# Nanobody design against a Planctomycetota DUF4286 family protein

The target is a DUF4286 family protein from Planctomycetota.

Target sequence: MNAPALYEVEATFADHTVAERWVRWMLDEHITEVCRCGATMGRLIRIDGEKVRYVAQYEFASPGQLENYLQHHAPRLRAEGASRFPLELVSYSRRTGIILRPGG

Starting nanobody, numbered sequentially along the chain: QVQLVESGGGLVQAGGSLRLSCAASGFLSPFDVVHWYRQAPGKEREWVAAILLLNSSTHYADSVKGRFTISRDNAKNTVYLQMNSLKPEDTAVYYCNVLTLLSLDEPRQYWGQGTQVTVSA

Folding the sequences together gives this model.
Amino acid sequence: MNAPALYEVEATFADHTVAERWVRWMLDEHITEVCRCGATMGRLIRIDGEKVRYVAQYEFASPGQLENYLQHHAPRLRAEGASRFPLELVSYSRRTGIILRPGG
Amino acid sequence: QVQLVESGGGLVQAGGSLRLSCAASGFLSPFDVVHWYRQAPGKEREWVAAILLLNSSTHYADSVKGRFTISRDNAKNTVYLQMNSLKPEDTAVYYCNVLTLLSLDEPRQYWGQGTQVTVSA
């Protein structure tokens, strides 16, 4: 039985206006495209605190499906993102994991 | 491994035009993004424009949209910035930058030396 996989992309901004444009692009286009490329769901979370920070969370049906996405689709999608939001304007941190079912 | 040389800067009157060139030596991947930045004296470096090499899509800062055009020539491994309707506030050193995304965790940036653009009133 394959457990679902989690892929998270944390984005940190210095400029609130840049962040607002990024959020609109994420919600209007990018998350949908990640789902078309294999994610079973995606959502965007604004992180509480003084920093301007967001986390995009994606679920994949299995670690194999996440690996396929990272190998075959992520390079193009990252490049498309970087052409719109240069890395001088946004800092990214990424992590993956296995979604564990809570015990009953 | 990528060296970038900008050229085409100079002195121009307000309302005039200049075309900057960024010649790259070394290999550029379709997943590379070429940017132009600028830095005026006493100010922080400002992003101006980008082109994605994969499909030649382009993006611009609001301050230059409609006046500047980024383009490329694949045969010459060169990216251009056409600057029209220049204003004194466009005065800056303009830098070419290549962002290489070969690894999700290890992006690399390469910078040129810059070319001075001066717009007189």

All structures and outcomes here are computed predictions, and no binding was measured.

## Step 1: Phe31→Ala/His35→Val

These two CDR1 replacements are predicted to weaken binding sharply. In the starting design, the binder's Phe31 lies against the target's helical Pro75, Arg76 and Ala79, while His35 touches Pro86 and hydrogen bonds to the Ala82 backbone. The variant cannot be placed reliably, perhaps because it gives up both an aromatic surface and a polar anchor.

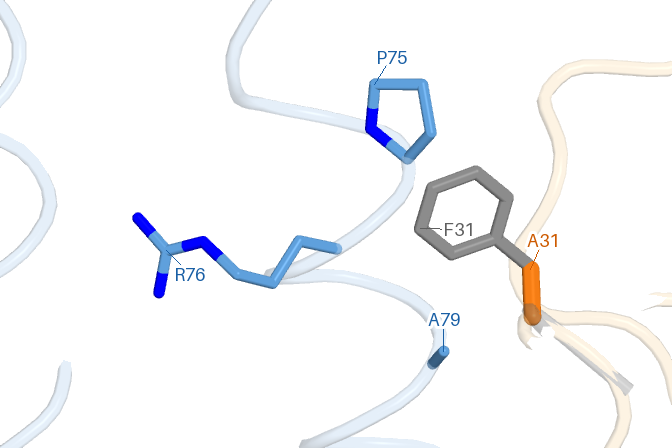
Phe31→Ala, overlaid on the earlier pose by target Pro75, Arg76 and Ala79, with the old side chain gray, the new one orange and target residues blue. Each close-up shows one of several predicted models, with close polar atoms joined by dashes; the text goes by what most predictions agree on, which may be fewer bonds.

## Step 2: Phe31→Arg/Ala50→Val

This pair ranks far worse than the starting design, still the baseline, and its position on the target is uncertain. Arginine would bring positive charge near the target's Arg76. In CDR2, valine adds branching where the binder's small Ala50 meets target Ser83. Either repulsion or crowding could be responsible.

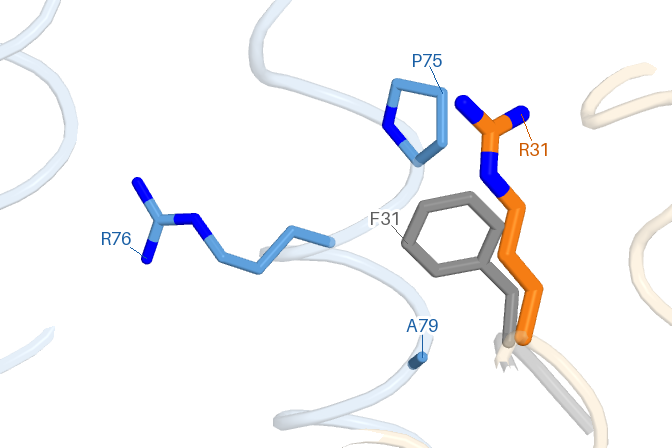
Phe31→Arg, overlaid on the earlier pose by target Pro75, Arg76 and Ala79.

## Step 3: Phe31→Trp/Leu104→Ser

Binding is predicted to be severely impaired, and no dependable pose emerges. Tryptophan keeps binder position 31 aromatic but needs more room. Serine removes the nonpolar side chain with which Leu104, in CDR3, rests on the target's Arg78. The two effects cannot be separated.

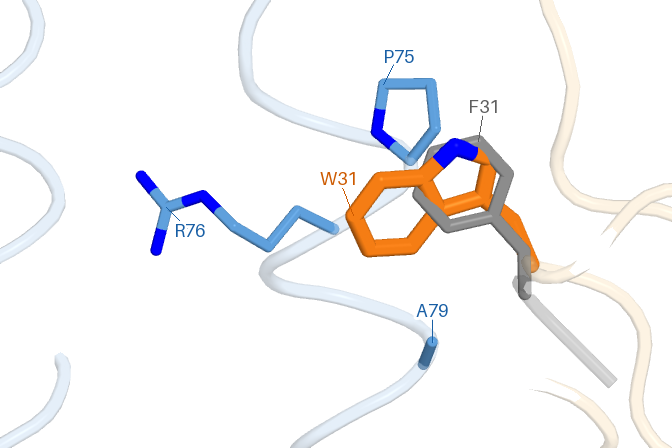
Phe31→Trp beside target Pro75, Arg76 and Ala79.

## Step 4: Leu52→Ile/Ser57→Gly

With these CDR2 replacements, the nanobody is predicted to bind worse. Ile52 keeps leucine's contacts with target Ala79 and Glu80 and adds Ser83, while Gly57 loses serine's faint touch on Ser83. The binder's Val33 also loses contact with Ala82, suggesting a slightly different seating on the helix.

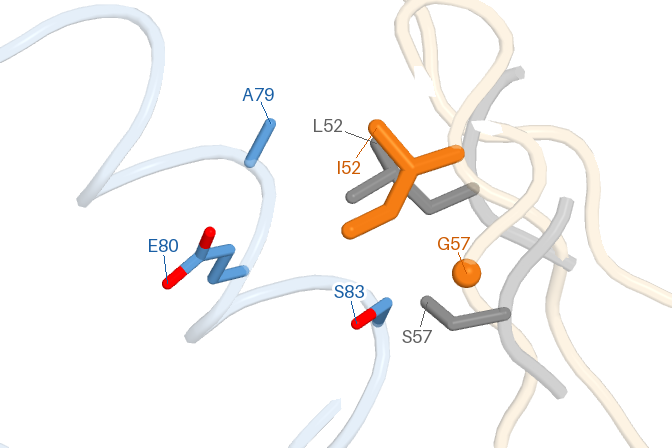
Leu52→Ile/Ser57→Gly with target Ala79, Glu80 and Ser83.

## Step 5: Phe31→Asp/Asp32→Ser

The variant ranks far worse and has no trustworthy placement. The binder's Asp32 has no persistent target contact to lose, though it may help shape CDR1. Asp31 could in principle pair with the target's Arg76, but a short carboxylate is probably a poor substitute for a ring covering Pro75 and Ala79.

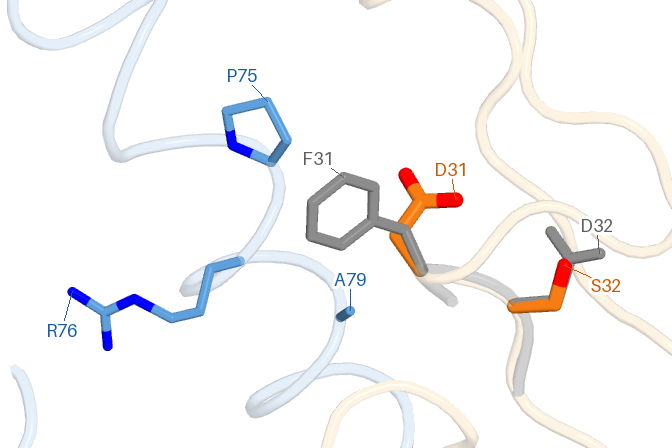
Phe31→Asp/Asp32→Ser, overlaid on the earlier pose by target Pro75, Arg76 and Ala79.

## Step 6: Leu101→Trp/Leu104→Ile

This CDR3 pair is predicted to strengthen binding and becomes the baseline. Leu101 touches the target's Ala79, whereas Trp101 lies against Arg78, where a broad ring suits the long arginine side chain. Ile104 keeps leucine's contact with Arg78, adds target Leu70 and forms a backbone hydrogen bond to Arg78. The gain may come from enclosing that arginine more fully, though neither replacement is tested alone.

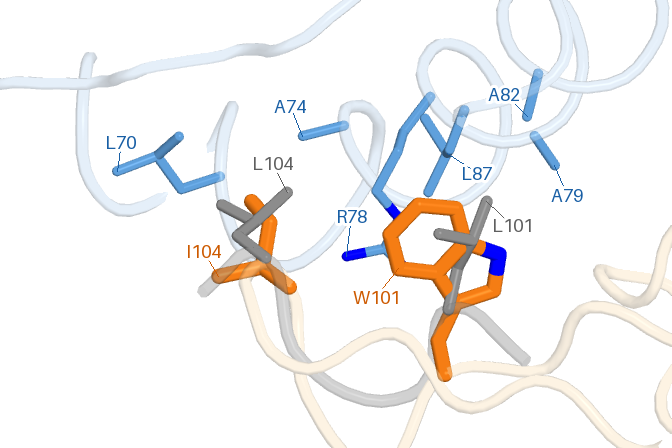
Leu101→Trp/Leu104→Ile among target Leu70, Arg78, Ala79 and nearby residues.

## Step 7: Phe31→Glu/Ser103→Tyr

Against the new baseline, these replacements are predicted to diminish binding. Glu31 touches target Pro75 and Arg76 as phenylalanine does, but forms no salt bridge with the arginine. In CDR3, Ser103 only grazes Arg78, and Tyr103 finds no lasting partner. The binder's Ile104 also stops resting on Arg78, hinting that the loop is disturbed.

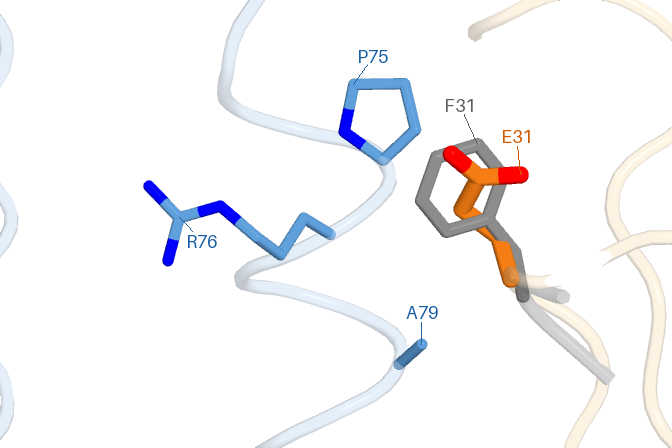
Phe31→Glu beside target Pro75, Arg76 and Ala79.

## Step 8: Val33→Leu/Ser103→Pro

Here the design is predicted to bind much worse, with no reliable pose. In the baseline, Val33 of CDR1 nestles against the target's Ala79, Ala82 and Ser83, small residues that allow a close approach. Leucine may be too long for that space, and proline may restrict the CDR3 backbone.

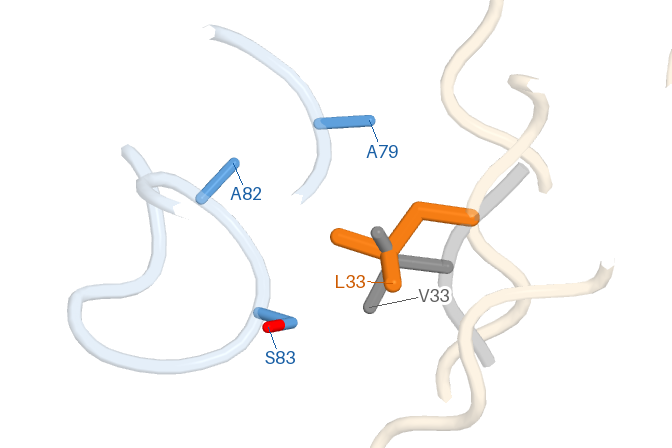
Val33→Leu facing target Ala79, Ala82 and Ser83.

## Step 9: Phe31→Trp/Pro107→Tyr

A large drop in ranking follows these replacements. Trp31 still meets target Pro75 and Arg76, and Tyr107 in CDR3 still meets Leu87, so the contacts do not explain it. The larger rings gain no new partners, and losing proline may loosen the loop.

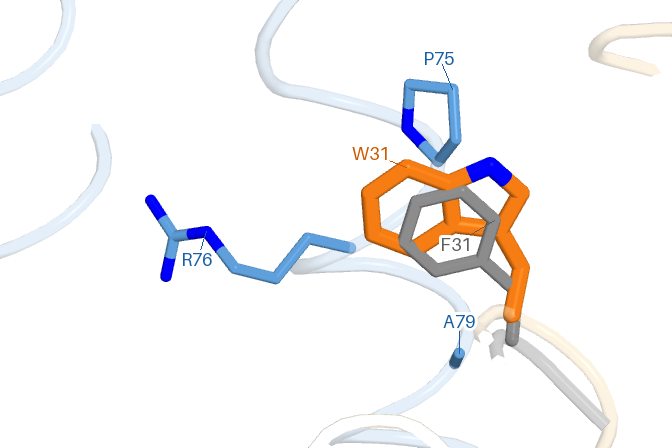
Phe31→Trp near target Pro75, Arg76 and Ala79.

## Step 10: Leu54→Val/Pro107→Leu

Together these are predicted to weaken binding greatly. In CDR2, the shorter Val54 no longer reaches the target's Arg76. Leu107 preserves proline's contact with target Leu87, but the binder's Ile104 loses its contact with Arg78. As in step 9, proline may matter for the shape it gives CDR3.

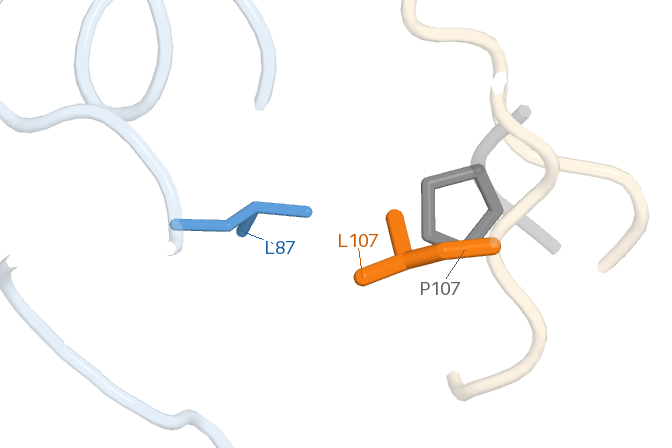
Pro107→Leu next to target Leu87.

## Step 11: Leu99→Tyr/Ser103→Arg

The pair is predicted to impair binding substantially. Tyr99 in CDR3 keeps leucine's contact with target Leu87 and adds Ala82. Arg103 loses serine's light touch on Arg78, and the binder's Ile104 slips off that residue too. The cost could come from placing a hydroxyl in nonpolar surroundings or a positive charge near the target's arginine.

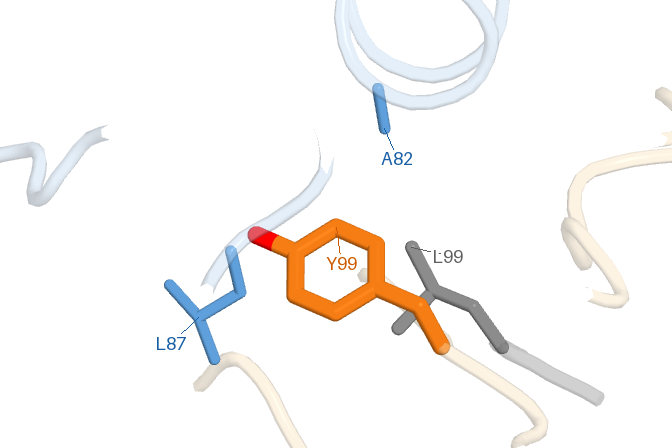
Leu99→Tyr with target Ala82 and Leu87.

## Step 12: Val33→Gln/Trp101→Ala

This design ranks far below the baseline, and its pose is unresolved. Alanine removes the binder's ring from target Arg78. Glutamine puts a longer, polar side chain where valine fits against Ala79, Ala82 and Ser83, so both replacements plausibly harm the fit along the helix.

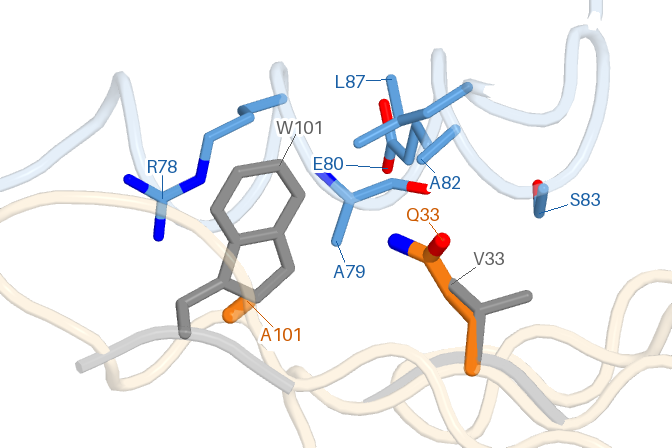
Val33→Gln/Trp101→Ala, overlaid on the earlier pose by target Arg78, Ala79, Ala82 and Ser83.

## Step 13: Leu52→Ala/Trp101→Asn

Binding is predicted to diminish steeply, again without a credible pose. The binder's Leu52 covers target Ala79 and Glu80, and Trp101 covers Arg78. Alanine and asparagine are much smaller, so too little nonpolar surface may remain against the helix.

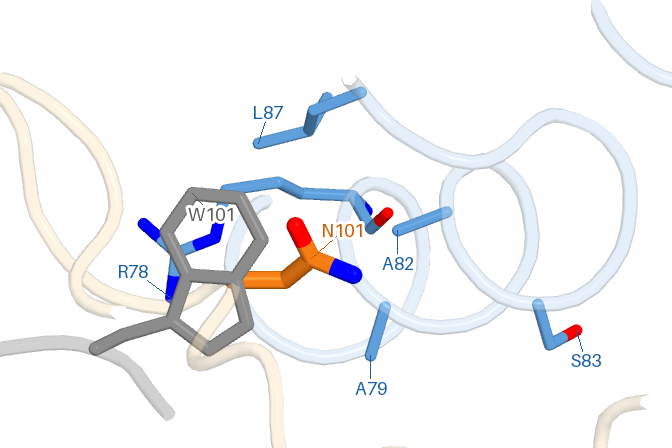
Trp101→Asn, overlaid on the earlier pose by target Arg78, Ala79, Ala82 and Leu87.

## Step 14: Trp101→Ala/Ile104→Leu

The result ranks worse. Ala101 makes no sustained target contact. Leu104 still touches the target's Arg78 but lacks isoleucine's Leu70 contact and backbone hydrogen bond. A pose survives here with Ala101, suggesting that Gln33 contributes to the larger loss in step 12.

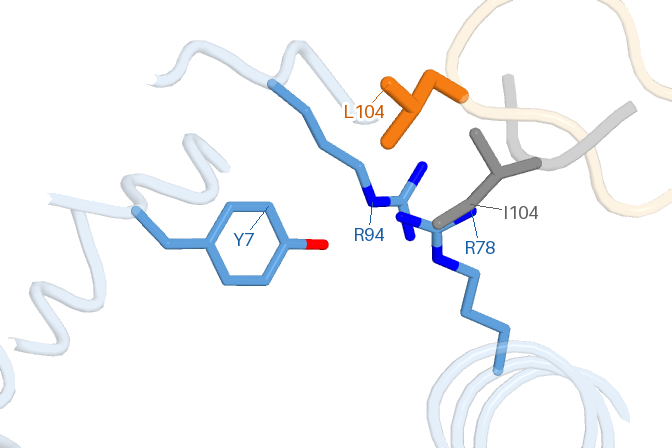
Ile104→Leu, with the old binder overlaid on the new pose by target Tyr7, Arg78 and Arg94.

## Step 15: Leu99→Phe/Asp105→Asn

These CDR3 replacements are predicted to boost binding, and both enter the baseline. Phe99 keeps the contact with target Leu87 and adds Ala82, like Tyr99 but without a hydroxyl. Asp105 only brushes Arg78 and Arg94, whereas Asn105 lies against Arg94 and hydrogen bonds to its backbone. An amide can donate such a bond, which a carboxylate cannot.

The binder's Trp101 now also reaches target Leu87, Tyr92 and Arg94, and Ile104 moves from Arg78 to Arg94, forming a backbone hydrogen bond there. Engaging this strand appears to outweigh the loss of a hydrogen bond between the binder's His59 and target Ser83. Each replacement's share is unknown.

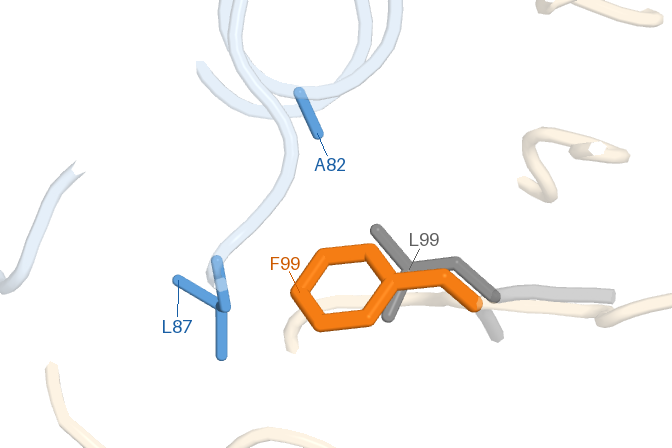
Leu99→Phe beside target Ala82 and Leu87.

## Step 16: Leu52→Asn/Ile104→Trp

Compared with the updated baseline, this variant is predicted to bind far worse. Asn52 only skims the helix that leucine covers. Trp104 spreads over target Tyr7, Leu70, Arg94, Arg95 and Thr96, but isoleucine's backbone hydrogen bond disappears. The binder's Asn105 loses its bond to Arg94 as well, and Trp101 leaves Leu87 and Tyr92. The bulky ring seems to gain contacts at its neighbors' expense.

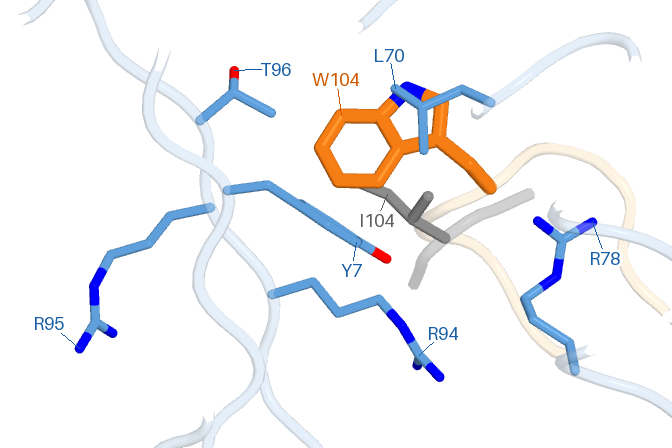
Ile104→Trp among target Tyr7, Leu70, Arg78, Arg94, Arg95 and Thr96.

## Step 17: Trp101→Ile/Pro107→Gln

The prediction is for much weaker binding. Ile101 touches target Pro75 and Arg78 but misses tryptophan's partners Leu87, Tyr92 and Arg94. Gln107 keeps the Leu87 contact. The binder's Ile104 loses its backbone bond to Arg94 and, along with Ser103, bonds to Arg78, suggesting that CDR3 retreats from strand to helix.

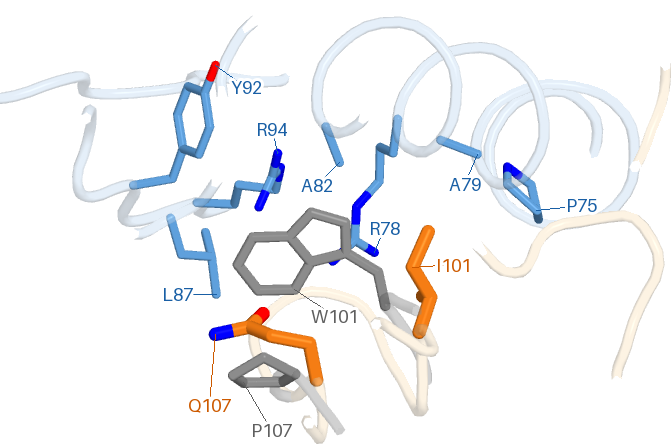
Trp101→Ile/Pro107→Gln with target Pro75, Arg78, Leu87, Tyr92 and Arg94.

## Step 18: Ile104→Trp/Arg108→Ala

This combination ranks far worse. Neither arginine nor alanine at binder position 108 holds a target contact. Trp104 touches target Arg94 and Thr96, but the bonds from positions 104 and 105 to Arg94 vanish, and Trp101 again loses Leu87 and Tyr92. The binder's His59 regains its Ser83 bond, which does not compensate. The resemblance to step 16 points toward Trp104.

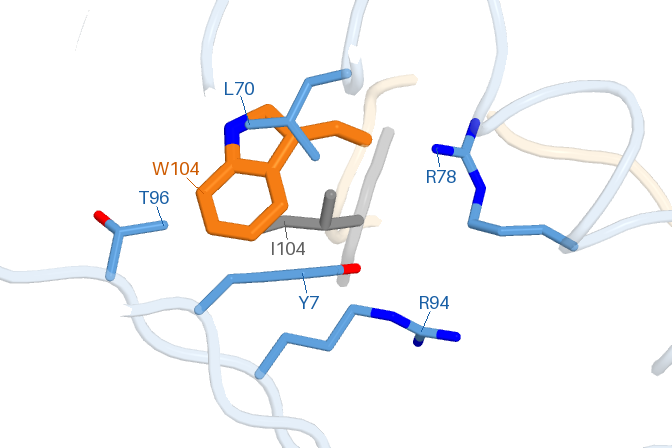
Ile104→Trp near target Tyr7, Leu70, Arg78, Arg94 and Thr96.

## Step 19: Trp101→Ile/Ile104→Trp

Exchanging these two side chains is predicted to impair binding heavily. Ile101 retains only target Arg78. Trp104 touches Tyr7, Leu70, Arg94 and Thr96, with its backbone bond shifted to Arg78, while the binder's Asn105 lets go of Arg94 entirely. The loop's composition is unchanged, so where the ring sits appears to matter.

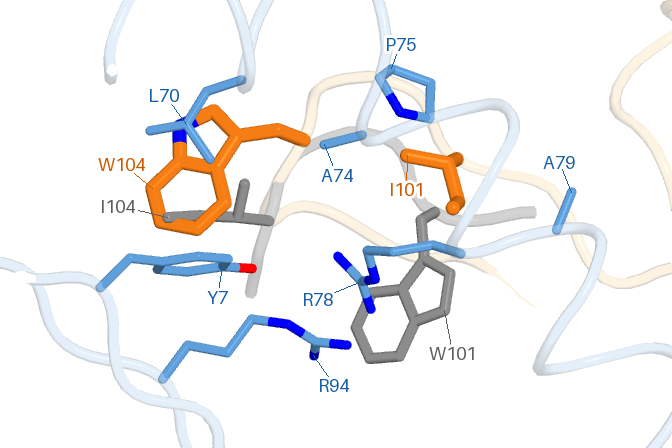
Trp101→Ile/Ile104→Trp, with the old binder overlaid on the new pose by target Tyr7, Leu70, Arg78 and Arg94.

## The final design

The best design is the baseline from step 15, carrying Leu99→Phe/Leu101→Trp/Leu104→Ile/Asp105→Asn. It ranks far better than the start, and its interface is predicted with confidence.

Final sequence: QVQLVESGGGLVQAGGSLRLSCAASGFLSPFDVVHWYRQAPGKEREWVAAILLLNSSTHYADSVKGRFTISRDNAKNTVYLQMNSLKPEDTAVYYCNVFTWLSINEPRQYWGQGTQVTVSA

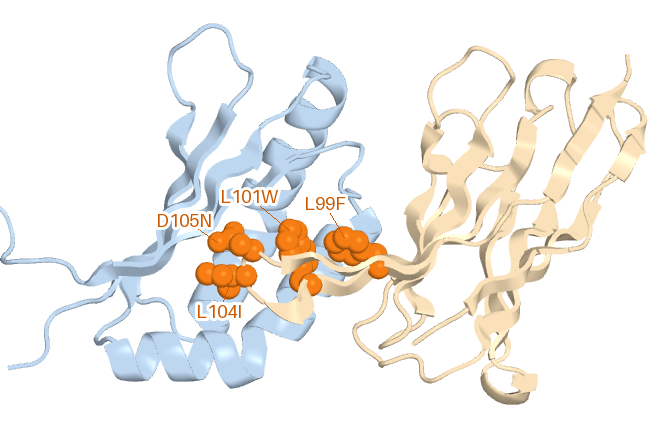
The final complex, with the target pale blue, the binder pale orange and side chains that differ from the start as orange spheres.

## What the predictions favor

Along the target's helix from Pro75 to Arg84, the predictions favor closely fitted nonpolar side chains. The binder uses Phe31 at Pro75 and Arg76, compact Val33 and Ala50 around Ser83, Leu52 at Ala79 and Glu80, and Leu54 at Arg76. Its His35, Tyr37, Trp47 and His59 extend the interface from Ser83 through the loop to Leu89.

The predicted gains lie in CDR3. Phe99 bridges target Ala82 and Leu87, and the large ring of Trp101 spans Arg78, Leu87, Tyr92 and Arg94. A medium-sized aliphatic Ile104 and a neutral amide at Asn105 allow hydrogen bonds to Arg94, while Pro107 meets Leu87 and may brace the loop.

Replacements to avoid include charged or differently sized residues at binder position 31, longer ones at 33, small or polar ones at 52, smaller ones at 101, tryptophan at 104, and substitutes for Ser103 or Pro107. All were tested in pairs, so individual blame remains an inference. Extra contacts appear to help only when they preserve the fit of the surrounding loop.